# Nanobody design against a bacterial ferritin-like domain-containing protein

Target sequence: MKSRIFVKNLVQEIYRAHEAKKDIVLPGTQTSELPVEIIKHWLNFAVYYERTAVAFIGKWIKDYTQPDVIINFAHQIEDEANHYVWLRKHLASYGILPEDFTPPEEWRYLMEEYYPSLPTLVERLAAHNIASETGVLGFMEFNMNRFPPGIKETVAKVAKDELYHVTFGERLLIKYCITEELQEKARKATFEALDLMKKAREVFVSI

Starting nanobody (both chains are numbered sequentially): QVQLQESGGGLVQPGGSLRLSCAASGTTLFRSYLGWYRQAPGKERELVASIFSADDTEYAESVEGRFTISRDNVKNTLYLQMNSLKPEDTAMYYCRDGYRESWGQGTQVTVSS

Backbone model:
Amino acid sequence: MKSRIFVKNLVQEIYRAHEAKKDIVLPGTQTSELPVEIIKHWLNFAVYYERTAVAFIGKWIKDYTQPDVIINFAHQIEDEANHYVWLRKHLASYGILPEDFTPPEEWRYLMEEYYPSLPTLVERLAAHNIASETGVLGFMEFNMNRFPPGIKETVAKVAKDELYHVTFGERLLIKYCITEELQEKARKATFEALDLMKKAREVFVSI
Amino acid sequence: QVQLQESGGGLVQPGGSLRLSCAASGTTLFRSYLGWYRQAPGKERELVASIFSADDTEYAESVEGRFTISRDNVKNTLYLQMNSLKPEDTAMYYCRDGYRESWGQGTQVTVSS
Repeated sequence: MKSRIFVKNLVQEIYRAHEAKKDIVLPGTQTSELPVEIIKHWLNFAVYYERTAVAFIGKWIKDYTQPDVIINFAHQIEDEANHYVWLRKHLASYGILPEDFTPPEEWRYLMEEYYPSLPTLVERLAAHNIASETGVLGFMEFNMNRFPPGIKETVAKVAKDELYHVTFGERLLIKYCITEELQEKARKATFEALDLMKKAREVFVSI
Repeated sequence: QVQLQESGGGLVQPGGSLRLSCAASGTTLFRSYLGWYRQAPGKERELVASIFSADDTEYAESVEGRFTISRDNVKNTLYLQMNSLKPEDTAMYYCRDGYRESWGQGTQVTVSS
């Protein structure tokens, strides 16, 4: 299949999969303020996510010599590090240290084992940049108006950066996912990531 | 829910130009698949142009070479530059976020001699 058509179809499937999970949500409406305990809960996971993303992308970037891959992953590492710093400040305003957070096993596996273990560029881009960050972005957009003003400003900045990560992931996947074998690997990793994210989200909303 | 707002339509003479804009309400960010559609009186809504990701564009045969779709991610805005307009281009023009399946209310383009 032409890579352009493959990626366009894959992105549509990813979007549909995240829409099918829309009933795994935080209580309340898009405009109802989040209780403080839910804000703290979300901040713990968000800080954990951003710190671990810096780590696994840092592991990935050493595998490449292509200038376009290197510059985009380096840009993403800086964005994720900035997000970690910003979100960590908000967490600290509630008297909470990131070091005191122990992620649920579903989150630990996803962030510390699954993503780092992906072997190819096309699997890494499809699973994390596109499949996973589309869902993260959707969650932030849906809940944007439910955060206090200071946190909302941070979430808005994070969301814009995550959209950029999705976009360069799509562009690089179009460029590099050019064989049926690579497309099969990318597709497999996509649905594995979607399943793992669904489980992680179920745990997140249940606690 | 998400509201899309088109602007930039109007009355022009054949051969003229217009630039349409589309903005999303609130904090909604445009995603990877965006498009412009049009509907002339008594006809079905048809695709005019689409953009996937940053620069993967498609055009209806009738507008290729005359219309240009583009996006500005800083302004979170979708554009349609329409040059060399013809009477056949007269229609209500709609923007669409293809993944959200959202439509705007439309902006009228009228090309008359």

Every structure and binding outcome here is a computed prediction, not a measurement.

## CDR1 and CDR2 side chains

Problem: Is the Y33R mutant predicted to be a stronger or weaker binder than the parent sequence, meaning the best design so far?

Solution: Much weaker, so the starting design remains the parent. Y33 in CDR1 rests against target K8, whereas the mutant cannot be placed reliably on the target. An aromatic ring suits lysine's hydrocarbon stem, while arginine probably brings like charges together.

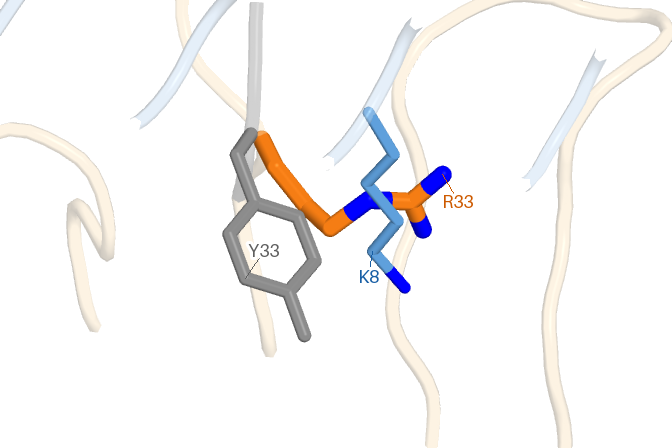
Y33R beside target K8, laid onto the parent's pose, with the old side chain gray, the new one orange and target residues blue. The close-ups each come from a single predicted structure, whose polar contacts are dashed; some don't hold up in repeat predictions, and the text doesn't count them.

Problem: With F30T in CDR1, is predicted binding tightened or loosened?

Solution: Greatly loosened, by the look of it, and the change is dropped. F30 only grazes target L163, yet the mutant has no dependable binding mode. That light contact does not explain the loss; the ring may support the loop's shape.

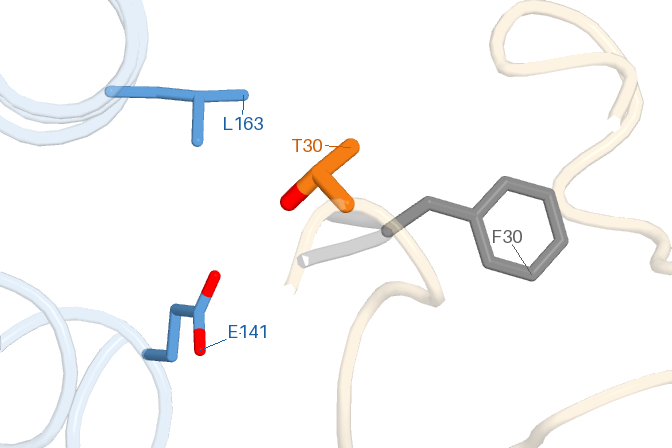
F30T with target E141 and L163.

Problem: Do L29E in CDR1 and F52L in CDR2 weaken or strengthen the modelled association?

Solution: They weaken it sharply and are discarded. L29 lies against target A159, K160 and L163, and its backbone hydrogen-bonds to target E141. F52 covers target V7, K8 and I174. The mutant's placement is uncertain. Either a charge in a largely nonpolar patch or the loss of the ring could be responsible.

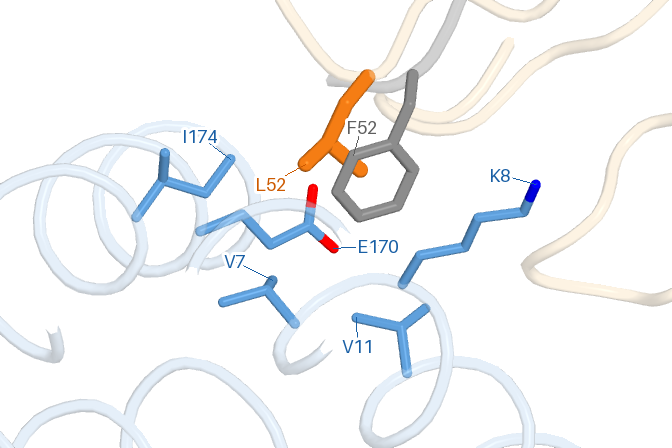
F52L with target V7, K8, V11, E170 and I174.

## Charged contacts of CDR3 and CDR1

Problem: Is E101D expected to improve binding, or is it a liability?

Solution: Neither; it's about neutral, and the parent is retained. E101 in CDR3 forms a salt bridge with target R16, while the shorter aspartate makes no lasting contact. The bridge therefore seems to contribute little.

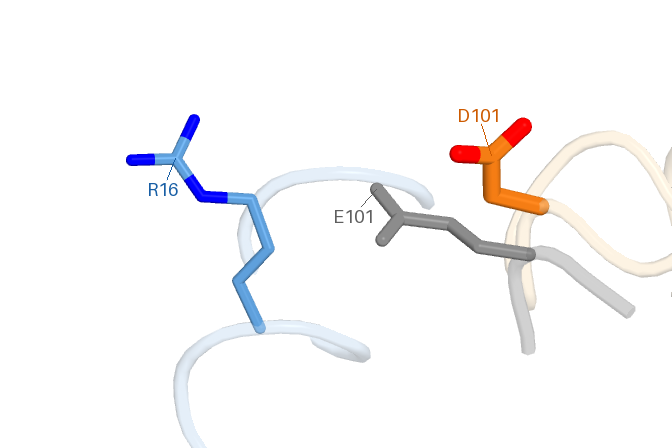
E101D with target R16.

Problem: Is the mutant with R31Y and Y99F a stronger or weaker binder in the prediction?

Solution: Far weaker, so neither change stays. R31 in CDR1 touches target L137 and forms a salt bridge with target E141. Y99 in CDR3 lies along target V11, Q12 and Y15 and hydrogen-bonds to the backbone of target K8. No trustworthy arrangement emerges for the mutant, which loses a charge and the Y99 hydroxyl at once, so their effects cannot be separated.

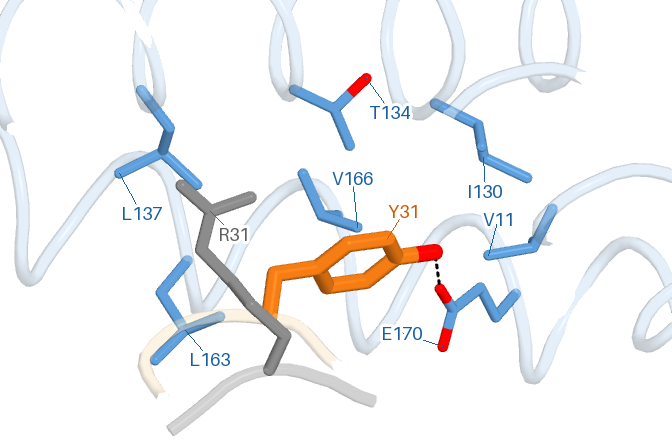
R31Y with target residues including L137, L163 and E170.

## Loops facing target E141, E170 and R171

Problem: With T28Y in CDR1, is computed binding tightened or loosened?

Solution: Tightened, by the look of it, and this mutant becomes the parent. Threonine and tyrosine both just brush target E141, so the benefit may be indirect. Binder R31 gains contact and a hydrogen bond with target Y15, and binder S53 hydrogen-bonds to target R171. Meanwhile, binder F52 leaves target V7 and K8, and Y99 loses its bond to the K8 backbone.

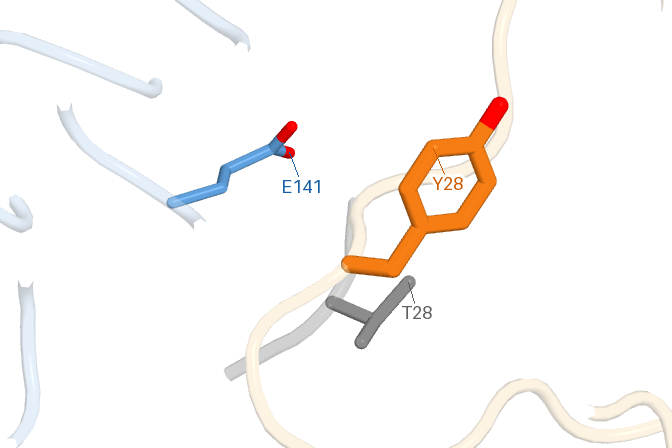
T28Y with target E141.

Problem: Do S53L in CDR2 and G98E in CDR3 weaken or strengthen the predicted association?

Solution: They strengthen it, and both join T28Y in the parent. L53 trades serine's hydrogen bond to target R171 for nonpolar contact with the same residue, plausibly along its stem. E98, like glycine, only skims target Q12. Binder F52 regains target K8, and binder R100 forms a salt bridge with target E141. Neither change can be credited alone.

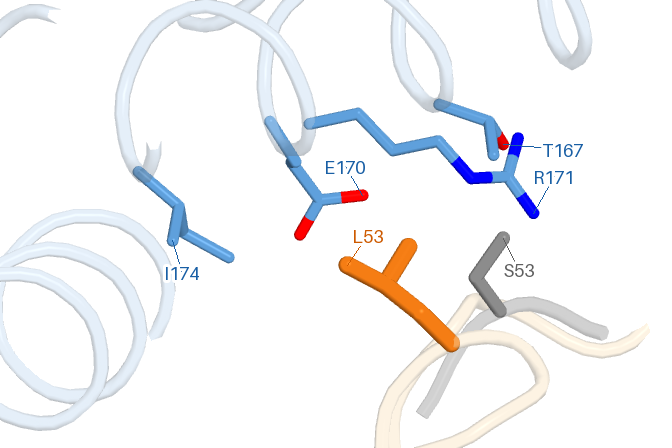
S53L with target T167, E170, R171 and I174.

Problem: Are S32K in CDR1 and D55Y in CDR2 expected to improve binding, or are they a liability?

Solution: Together they're a serious liability and are left out. S32 hydrogen-bonds to target E170, while D55 has no regular partner on the target. How the mutant would sit is unclear. Lysine could complement E170 in charge, but it may be too long for the space, and D55Y may also contribute.

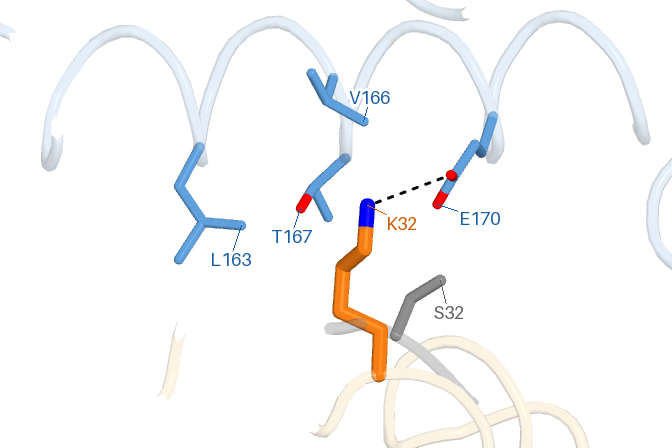
S32K with target L163, V166, T167 and E170.

## The surface around target Y15 and L163

Problem: Is the mutant with R31P and Y99R modelled as a stronger or weaker binder?

Solution: Much weaker, leaving the parent unchanged. R31 engages target Y15, L137 and E141, but proline holds none of them. Y99 spans target K8, V11, Q12 and Y15, whereas arginine keeps only Y15. The nanobody shifts, parting binder T27 from target M144 and binder F52 from target I174. Proline may distort CDR1, and arginine probably replaces the flat ring poorly.

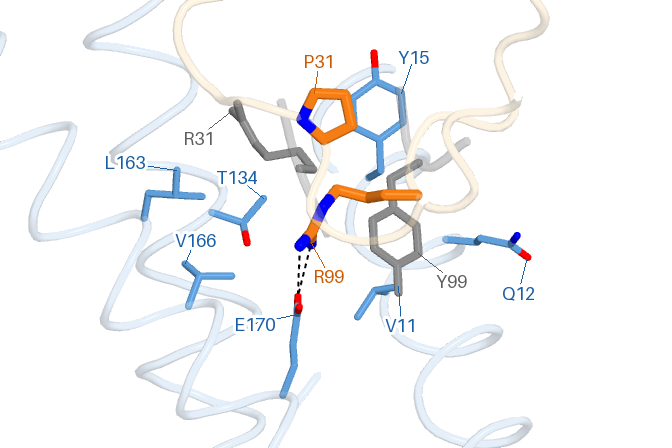
Y99R and R31P with target residues including V11, Q12, Y15 and L163.

Problem: With L29F and R31I in CDR1, is predicted binding tightened or loosened?

Solution: Tightened, it appears, and both enter the parent. F29 preserves the backbone hydrogen bond to target E141 and the contact with L163, giving up target K160 but resting against E141 and A159. I31 abandons arginine's contacts, salt bridge included, for target L163. A backbone hydrogen bond to target Q12 passes from binder Y99 to E98. Nonpolar coverage around L163 may outweigh the lost bridge, though the credit belongs to the pair.

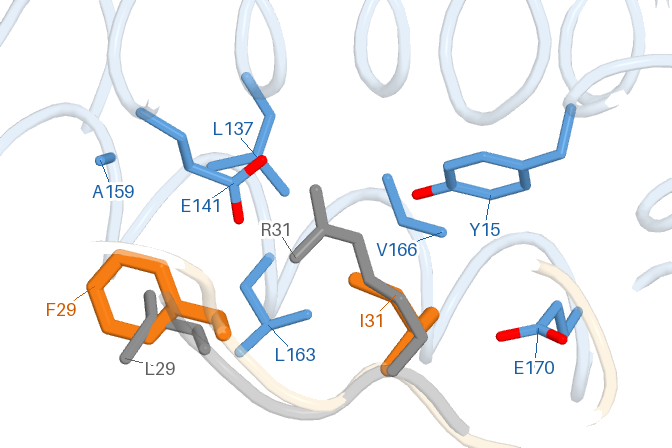
L29F and R31I with target residues including E141, A159 and L163.

Problem: Does F30M weaken or strengthen the computed association?

Solution: It weakens it greatly and is not kept. F30 has only a glancing contact with target L163, while M30 touches target A159 and hydrogen-bonds through its backbone to target E141. However, the binder moves: Y28 swings over to target Y15, H18 and E19, and T27 loses target E141 and M144. As with F30T, the result suggests that the ring organizes CDR1.

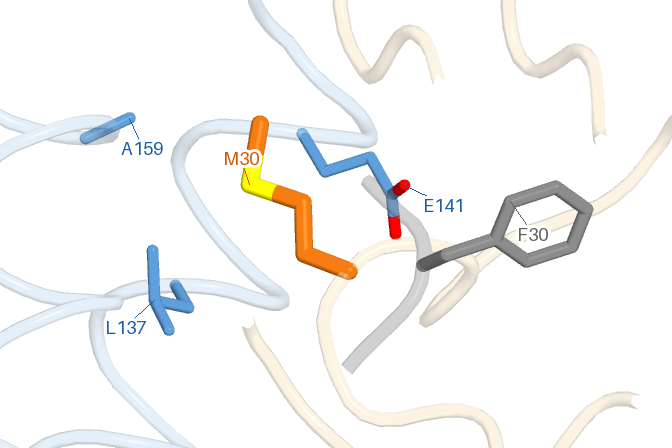
F30M with target L137, E141 and A159.

## Target E170 and the R4 to I174 patch

Problem: Are S32R and E98Y predicted to improve binding, or are they a liability?

Solution: They're a major liability, so the parent stands. R32 replaces serine's hydrogen bond to target E170 with a salt bridge and also hydrogen-bonds to target Y15. Y98 keeps the backbone bond to target Q12. Yet binder T27 loses target E141 and M144, and binder I31 loses target L163. The added bulk may pry CDR1 away despite the attractive new charge pair.

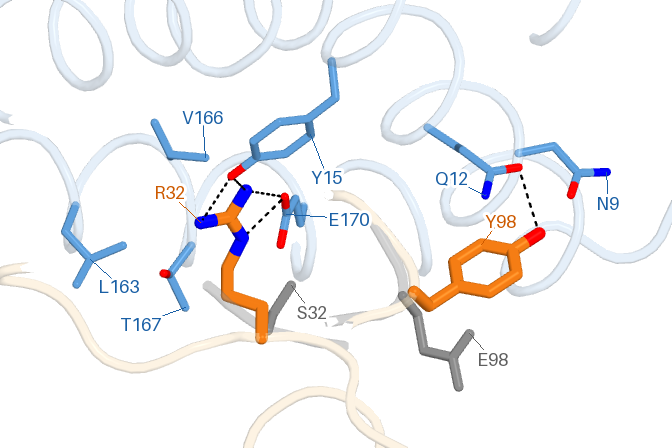
S32R and E98Y with target residues including Q12, Y15 and E170.

Problem: Is the mutant with S32Y and D56L expected to be a stronger or weaker binder?

Solution: Far weaker, and it is set aside. Y32 loses serine's bond to target E170 and finds no stable replacement. In CDR2, L56 touches target R4 and I174 but cannot form aspartate's salt bridge with R4. The binder shifts, and its T27 and F29 lose their hydrogen bonds to target E141. Crowding at position 32 would fit all the substitutions tried there, although each comes with another change.

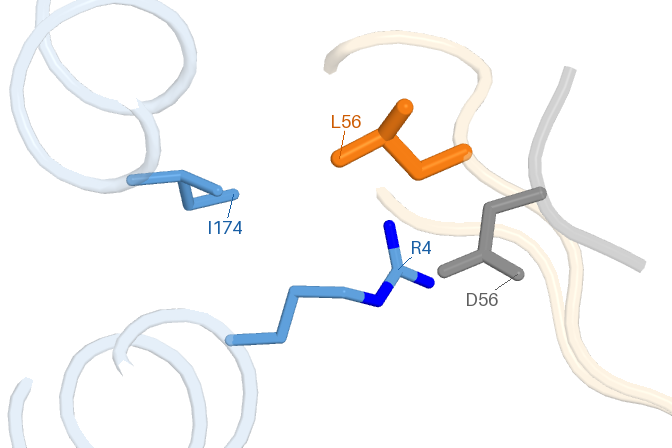
D56L with target R4 and I174.

Problem: With F52L and E101N, is modelled binding tightened or loosened?

Solution: Loosened considerably, so neither is adopted. F52 nestles against target R4, K8 and I174, while leucine only brushes that area. N101 loses glutamate's contact with target Q12 and its salt bridge to R16. The binder is displaced, with T27 leaving target E141 and M144. Since losing that bridge with E101D costs little, F52L is the likelier cause.

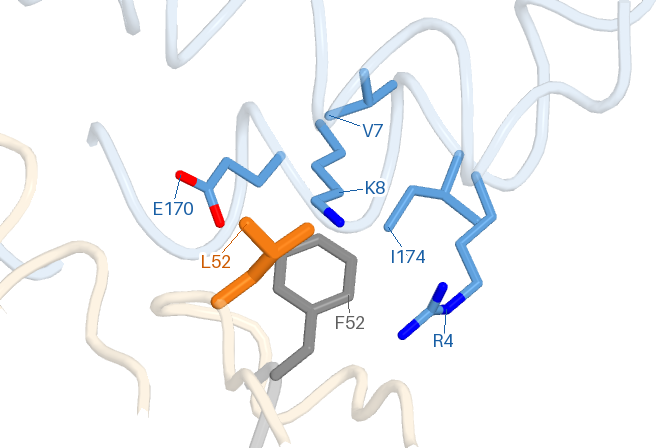
F52L with target R4, V7, K8, E170 and I174.

Problem: Does F52L alone weaken or strengthen the predicted association?

Solution: It weakens it severely, and F52 stays. Leucine retains target I174 but loses R4 and K8. The binder again shifts, separating its T27 from target E141 and M144 and its F29 from target L163. F52L is thus sufficient for a large loss, probably because the broad ring spans a patch that leucine cannot.

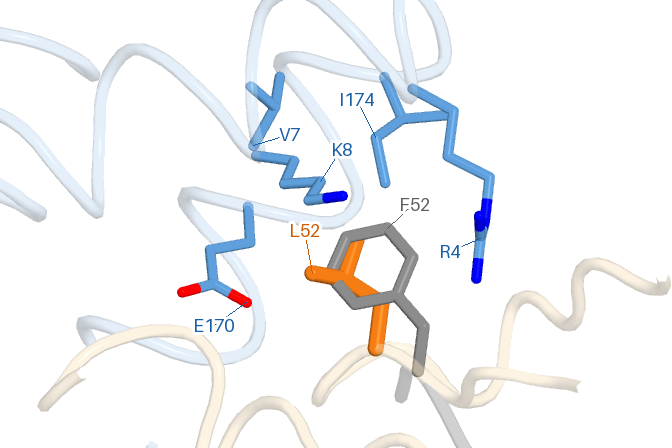
F52L with target R4, V7, K8, E170 and I174.

## The whole interface

The best design carries T28Y, L29F, R31I, S53L and G98E. It is predicted to bind far better than the starting nanobody, with a confidently modelled interface.

Final sequence: QVQLQESGGGLVQPGGSLRLSCAASGTYFFISYLGWYRQAPGKERELVASIFLADDTEYAESVEGRFTISRDNVKNTLYLQMNSLKPEDTAMYYCRDEYRESWGQGTQVTVSS

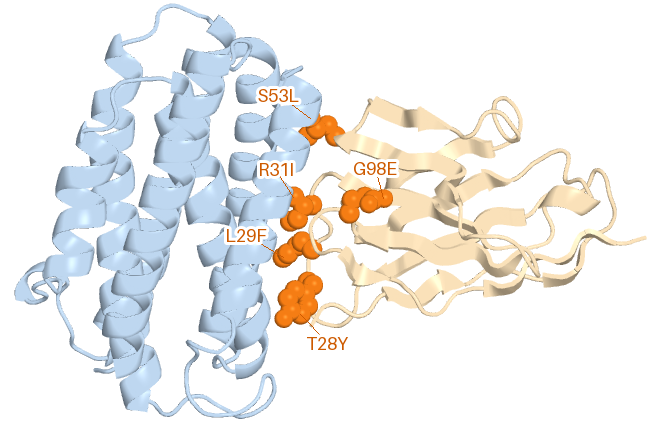
The final complex, with the target pale blue, the binder pale orange and side chains that differ from the start as orange spheres.

The predictions favor nonpolar binder side chains over the target's helices: F29 and I31 around target L163, and L53 against target T167, E170 and R171, each introduced as part of a pair. They also favor aromatic rings at binder Y33 by target K8, F52 across target R4, K8 and I174, and Y99 along target K8, V11, Q12 and Y15. Binder Y28 and F30 seem to help indirectly.

The favored polar contacts join binder T27 and the F29 backbone to target E141, the small binder S32 to target E170, and the binder E98 backbone to target Q12. Binder D56 and R100 pair with target R4 and E141, while the bridge from binder E101 to target R16 looks dispensable.

The predictions argue against replacing the rings at binder positions 30, 33 and 52 and, less conclusively, against altering Y99, enlarging S32 or putting an acid at 29. New contacts do not appear to compensate for pulling CDR1 away from target E141 and M144.